# Tuning a minibinder against a bacterial acetyltransferase

Our target was the bacterial [ribosomal protein bS18]-alanine N-acetyltransferase: MNAVLKPETSLRPMQAADLDAVSRIEPTIYPYPWTRGNFKDSLNAGHRCWVYERDGEVIGYAVMMMVLDEAHLLNISIAAPWQGKGYGRSLLAHMMDVGRQHGALHMFLEVRPSNQAALKLYESMGFNEMAIRRGYYPAPNGREDAVLMGAAL

Our starting binder had 72 residues: MKKEEVKKILRAFREIYFLIVALFFKLMEEFEKLGKEGEHRRALEEFPEAYDKIFFKVIKEFGLNESEFQPQ

A model of the two together, with the target as the first chain:
């Protein structure tokens, strides 16, 4: 085993102090981003909001709403410099575990079909396409459908 | 009605939307047992369309940012 310094990583509940970091990252990932108010409202509503830290820096976050015994993943994001390194898979696995711990039997999400990286991740984690919301998302010269996906937890 | 009040109402209705979707999925097995899955599936497909039509109408009427109410 090489003597390589490993980054200190952790997953922890999001706090109000994280809103600046999360709001700074969000528009760098999405052309139609959530606002700071979105994240604040999710915290106040009691949604399951988590941040992914690396060496004291927020590099990702997720927001999940619990409804009955189902979980709805509303946002899952990794900051661009850290994408493609397995952090997204780890964060999703964590959120699925949080859902199970709170009694969720399934997790649902919406995703753009143009987001092939996310689709491949979700499929690899046991998500299947269930329905289409036609023209749900904004896009540069029109609309894009949303794919509703679900997984058993 | 003020913009901020409408935003709060839309967020509450988003939670109701997800509750209705969850209920539709839980009822699917019961409708299959009764031989009525086709009717239930059609309603599940039509409910999001009806909801989205009203949602976008409210977004437009009050000059709201739709992305604040949509999953990423």
């Amino acid at each position: 085993m090489n003597a390589v310094l490993k980054p200190e990583t952790s997953l922890r509940p999001m706090q109000a102090a994280d809103l600046d970091a999360v709001s700074r990252i969000e528009p760098t990932i999405y052309p139609y981003p959530w606002t700071r108010g979105n994240f604040k409202d999710s915290l106040n509503a009691g949604h399951r909001c988590w941040v992914y830290e690396r060496d004291g820096e927020v590099i990702g976050y997720a927001v999940m709403m619990m409804v009955l015994d189902e979980a709805h993943l509303l946002n899952i994001s990794i900051a661009a410099p850290w994408q493609g390194k397995g952090y997204g898979r780890s964060l999703l696995a964590h959120m699925m575990d949080v859902g199970r711990q709170h009694g969720a039997l399934h997790m649902f999400l919406e995703v753009r079909p143009s987001n092939q990286a996310a689709l491949k991740l979700y499929e690899s984690m046991g998500f299947n396409e269930m329905a289409i919301r036609r023209g749900y998302y904004p896009a540069p010269n029109g609309r894009e459908d949303a794919v509703l996906m679900g997984a058993a937890l | 009605m003020k913009k901020e009040e409408v935003k709060k109402i839309l967020r509450a209705f988003r939670e109701i939307y997800f509750l209705i979707v969850a209920l539709f999925f839980k009822l699917m097995e019961e409708f299959e047992k009764l031989g009525k899955e086709g009717e239930h599936r059609r309603a599940l497909e039509e409910f999001p369309e009806a909801y989205d039509k009203i949602f976008f109408k409210v977004i437009k009427e009050f000059g709201l940012n739709e992305s604040e109410f949509q999953p990423q």

Let's begin with the site. The binder's first helix lay across the target's strands, around Met65, Val67 and Phe108. Its second helix reached target Arg133 and Tyr136, and its tail ran past target Trp34 toward Leu74. The structures and outcomes I'll describe were all computed, and none was measured.

## Trial 1: P71S

In the binder's tail, Pro71 rested against target Leu74 and Tyr136, its backbone hydrogen-bonding to Tyr137. With serine there, the predicted hold was neither tighter nor looser. Serine gave up the Tyr136 packing but hydrogen-bonded to target Glu110 and Tyr137, perhaps an even trade. The starting design stayed.

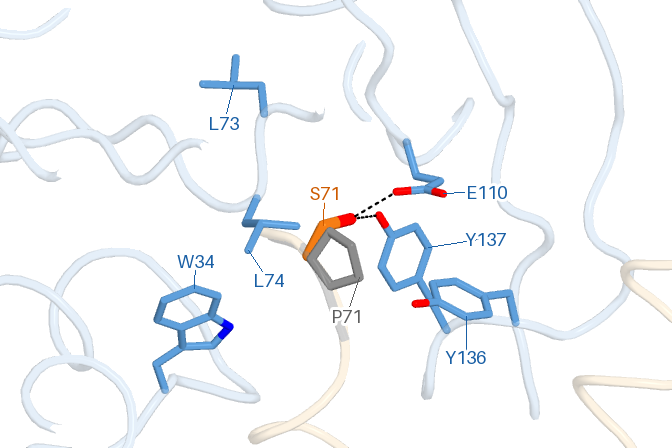
P71S near target Leu74, Glu110, Tyr136 and Tyr137, with the old side chain gray, the new orange and target residues blue. Only one of the repeated predictions is pictured each time, with dashes for its possible hydrogen bonds; a bond that most other predictions lack is treated as absent in the text.

## Trial 2: E68Q

Binder Glu68 touched target Thr35 and Asn38, with a backbone hydrogen bond to the latter. The E68Q variant was expected to keep the affinity of the best design so far. The same contacts persisted, suggesting that the charge mattered little. The mutation wasn't kept.

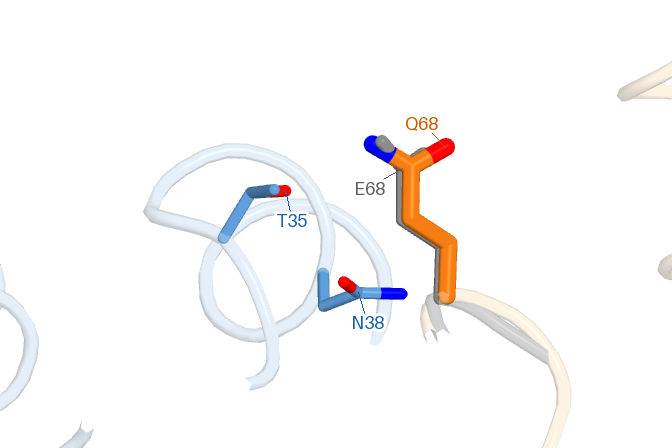
E68Q beside target Thr35 and Asn38.

## Trial 3: F25Y and N65A

Binder Phe25, in the first helix, lay against target Phe108, Met130 and Leu148, while the tail's Asn65 grazed target Thr35. With both mutations, predicted recognition equalled that of the best design so far. Tyr25 exchanged target Leu148 for His106, apparently a comparable fit, and Ala65 had no lasting contact. Neither went forward.

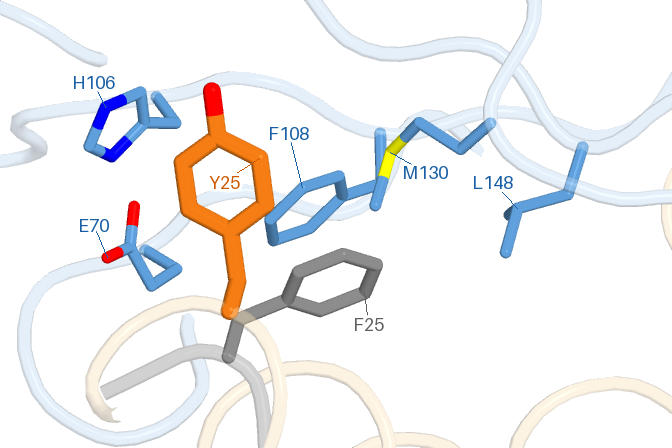
F25Y among target His106, Phe108, Met130 and Leu148.

## Trial 4: Q70Y

The tail's Gln70 leaned on target Tyr136 and hydrogen-bonded to its backbone. The computed outcome of Q70Y was a loss of binding. Tyrosine reached target Tyr137, Pro138 and Arg143 but lost that hydrogen bond, so the added contacts may not have replaced glutamine's polar fit. Glutamine stayed.

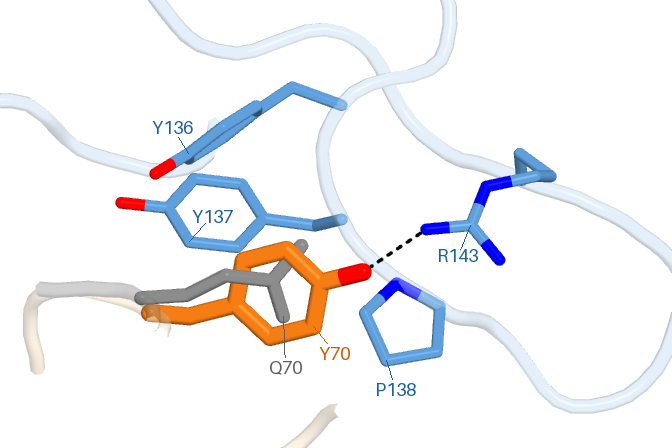
Q70Y beside target Tyr136, Tyr137, Pro138 and Arg143.

## Trial 5: Q70K and P71S

Here binder Gln70 and Pro71, both touching target Tyr136, changed together. In the modelled complex, this variant bound less favorably than the best design so far and was dropped. Lys70 preserved glutamine's hydrogen bonds but brought positive charge near target Arg143. Since P71S alone was neutral, repulsion from the lysine seemed the likelier cause.

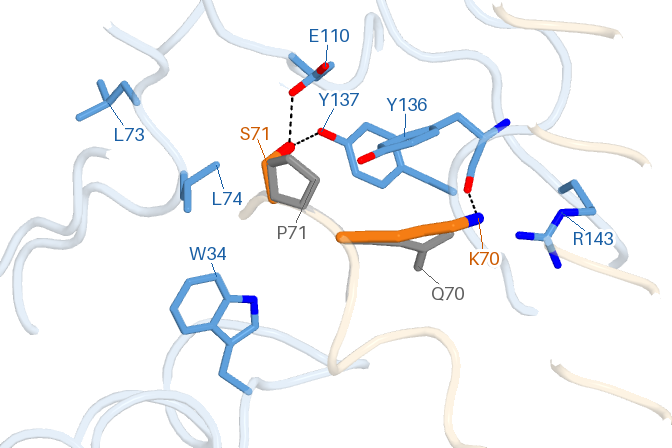
Q70K and P71S near target Glu110, Tyr136 and Arg143.

## Trial 6: D52E

On the second helix, binder Asp52 formed a salt bridge with target Arg133 and touched Tyr136. Scoring D52E suggested poorer predicted binding. Glutamate kept the bridge but lost the Tyr136 contact, so its extra methylene probably spoiled a close fit. Aspartate remained.

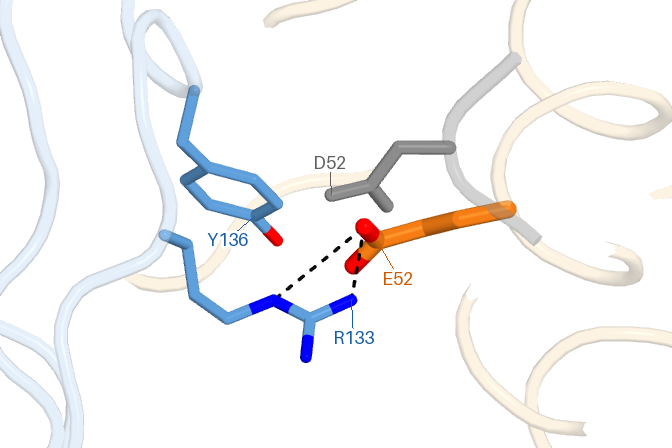
D52E with target Arg133 and Tyr136.

## Trial 7: F56D and P71S

Binder Phe56, on the second helix, lay against target Tyr136 and Arg143, and Pro71 against target Leu74 and Tyr136. Changing both loosened the predicted hold. Ser71 again bonded to target Glu110 and Tyr137, but Asp56 made no persistent contact. With P71S tolerated alone, the missing aromatic ring was the likely cost. Both mutations were discarded.

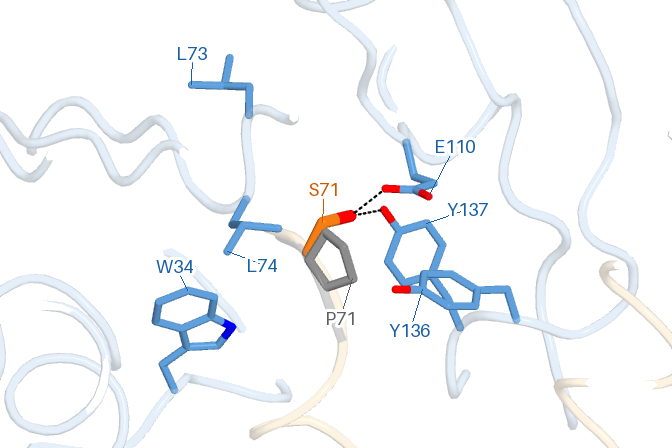
P71S near target Leu74, Glu110, Tyr136 and Tyr137.

## Trial 8: E68L

We return to binder Glu68, which sat against target Thr35 and Asn38. The leucine variant was predicted to retain the same affinity, and wasn't adopted. The packing and backbone hydrogen bond survived. Acidic, neutral polar and hydrophobic side chains all served, suggesting that this position worked mainly through its backbone.

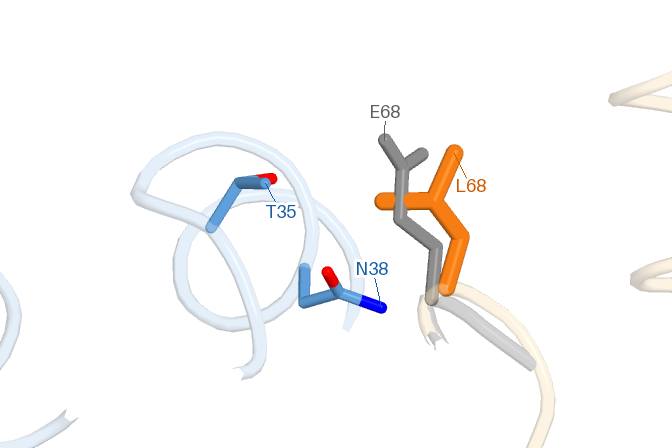
E68L beside target Thr35 and Asn38.

## Trial 9: F25L and Q72V

Binder Phe25 covered target Phe108, Met130 and Leu148. The terminal Gln72 nestled among target Tyr30, Trp34 and Asn75, hydrogen-bonding to Glu26 and the backbones of Tyr32 and Leu74. With both replaced, predicted recognition was far poorer, and the pair was dropped.

Leu25 retained only target Phe108. Val72 lost glutamine's whole network, its backbone bonding instead to target Tyr136. Valine's short, nonpolar side chain probably couldn't anchor the tail, although either mutation could have contributed.

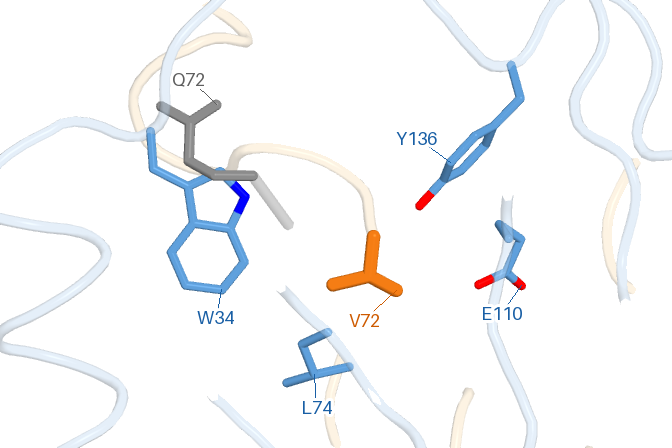
Q72V near target Trp34, Leu74, Glu110 and Tyr136, with the old binder overlaid on the new pose.

## Trial 10: E66Y and Q70N

The tail's Glu66 touched target Pro138 and formed a salt bridge with Arg143, while binder Gln70 bonded to the target's Tyr136 backbone. The computed outcome was a large loss of binding. Tyr66 merely rested on Arg143, and the shorter Asn70 lacked the Tyr136 hydrogen bond. Both polar losses plausibly mattered, in unknown shares. Neither mutation was kept.

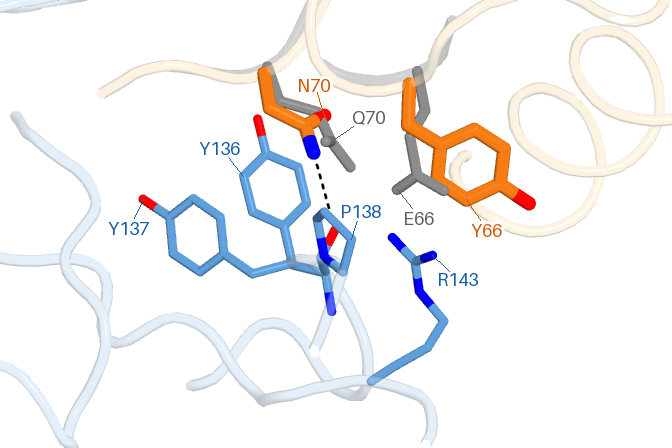
E66Y and Q70N around target Tyr136, Tyr137, Pro138 and Arg143.

## Trial 11: M28R and S67K

Binder Met28, in the first helix, had no stable target contact. The tail's Ser67 hydrogen-bonded to target Tyr32 and Trp34. In the modelled complex, the double mutant bound more favorably and became the best design so far.

Lys67 lay against target Tyr32, its backbone now bonding to Asn38, while Arg28 found no steady partner. The first helix gained contacts with target Val67, His106 and Phe108 but lost others. These shifts offered no clear explanation, and we can't credit either mutation alone.

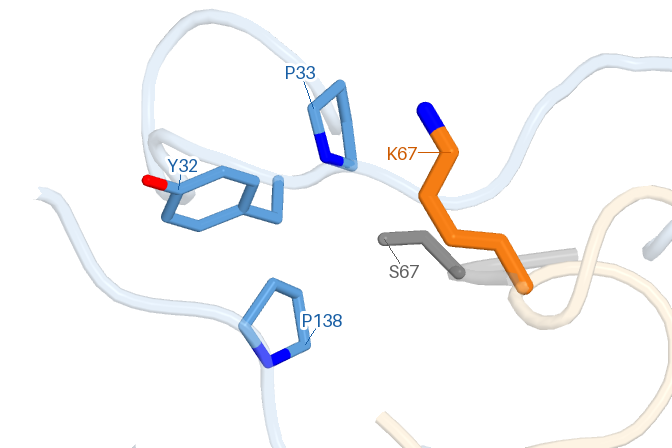
S67K near target Tyr32, Pro33 and Pro138.

## Trial 12: F18Y and E49D

In that new design, Phe18 of the first helix touched target Met65 and His72, while Glu49 of the second had no regular partner. Scoring the two mutations suggested unchanged predicted binding. Tyr18 added a hydrogen bond to target Glu110, and Asp49 brushed target Arg134. The new bond may only have repaid the cost of taking a hydroxyl out of water. Neither was retained.

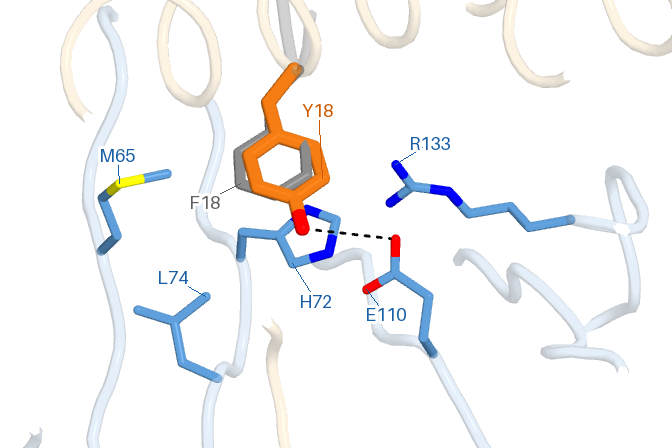
F18Y among target Met65, His72, Leu74 and Glu110.

## Trial 13: R11Y and Q70I

Arg11, in the binder's first helix, formed a salt bridge with target Asp41, and Gln70 still bonded to target Tyr136. Replacing both made the predicted hold looser, so the pair was set aside. Tyr11 substituted a hydrogen bond and packing for the bridge, while Ile70 touched Tyr136 without bonding to it. Either could have hurt, though the result echoed the other Gln70 replacements.

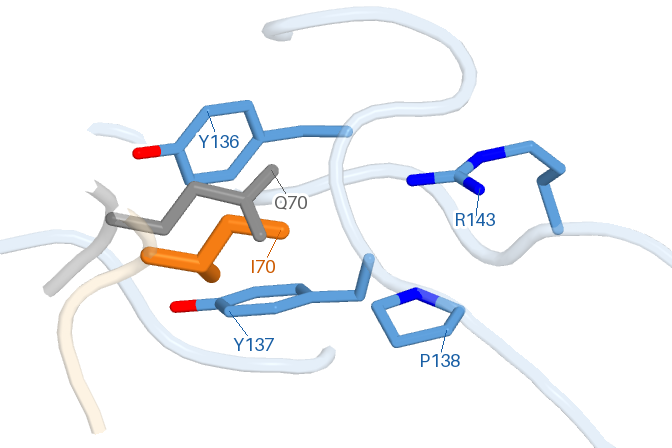
Q70I beside target Tyr136, Tyr137, Pro138 and Arg143.

## Trial 14: P48L

Binder Pro48, in the second helix, only skimmed target Arg133. The P48L variant was predicted to gain affinity and became the best design so far. Leucine settled against Arg133, binder Arg41 gained a salt bridge with target Glu129, and binder Lys26 lost one with target Asp69. Leucine probably suited arginine's hydrocarbon stem, and removing proline may also have steadied the helix.

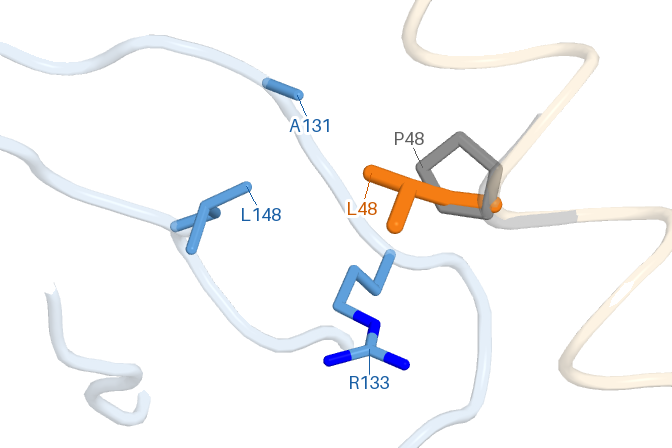
P48L near target Ala131, Arg133 and Leu148.

## Trial 15: F25Y

By now binder Phe25 contacted target His106, Phe108, Met130, Gly150 and Ala151. With tyrosine, modelled recognition equalled that of the best design so far. The packing persisted, joined by a hydrogen bond to the target's Ala152 backbone, suggesting that the ring did most of the work. Phenylalanine stayed.

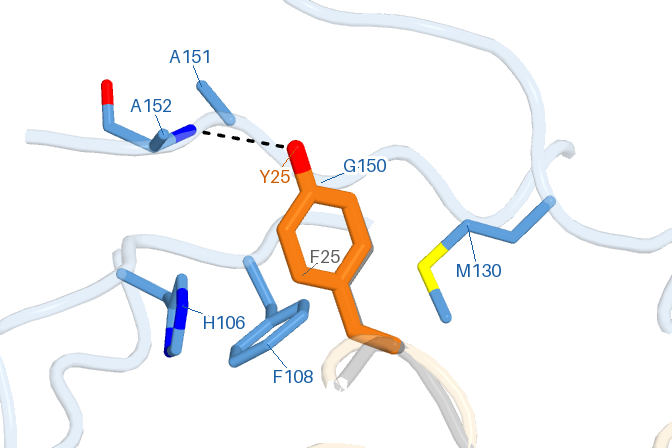
F25Y among target His106, Phe108, Met130 and Ala152.

## Trial 16: V21I

Binder Val21, in the first helix, touched target Phe108 and Leu148. The computed outcome of V21I was no real change in binding. Isoleucine met the same partners, so its extra carbon apparently fitted without adding much. It wasn't carried forward.

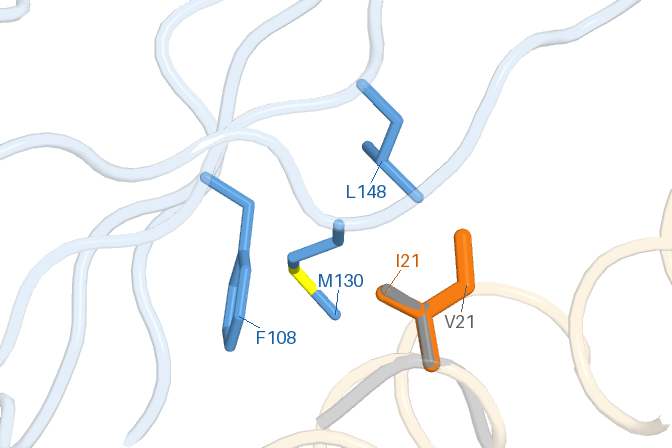
V21I beside target Phe108, Met130 and Leu148.

## Trial 17: I16L and G38K

Neither Ile16 in the binder's first helix nor Gly38 in its second consistently touched the target. In the modelled complex, the double mutant bound as favorably as the best design so far. Both new residues also stayed off the interface, which probably explained the result. Neither was adopted.

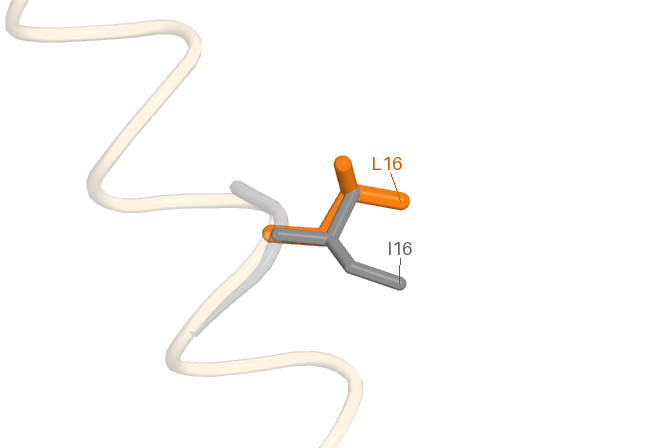
I16L, with no target residue close enough to draw.

## What this target wants from a binder

The overall best design carried M28R, P48L and S67K. Its interface was confidently modelled, and its predicted binding was far better than at the start.

Here is its sequence: MKKEEVKKILRAFREIYFLIVALFFKLREEFEKLGKEGEHRRALEEFLEAYDKIFFKVIKEFGLNEKEFQPQ

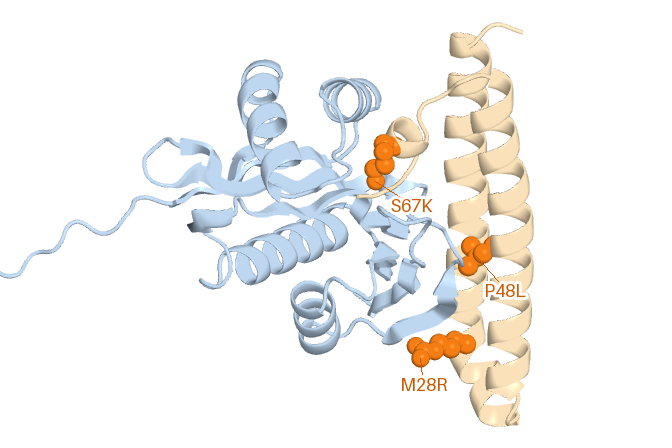
The final complex, with the target pale blue, the binder pale orange and the mutated side chains as orange spheres.

So what should you take away? The predictions favored a design with a hydrophobic first-helix face, including Phe18, Val21 and Phe25, over the target's strands, flanked by Arg11 and Lys26 pairing with target acids. On the second helix, they favored leucine at 48 and the short aspartate at 52 against target Arg133 and, probably, an aromatic ring at 56 against target Tyr136.

In the binder's tail, they favored glutamine at 70. Evidence from paired mutations also supported keeping acidic Glu66 beside target Arg143, keeping the hydrogen-bonding Gln72, and introducing Lys67 together with Arg28. Position 68 was permissive, and 71 accepted serine.

Finally, the predictions argued against lengthening binder Asp52, placing positive charge at 70 near target Arg143, or trading away the hydrogen bonds of Gln70 and Gln72. Adding hydroxyls to the rings at 18 and 25 could create hydrogen bonds, but brought no predicted gain.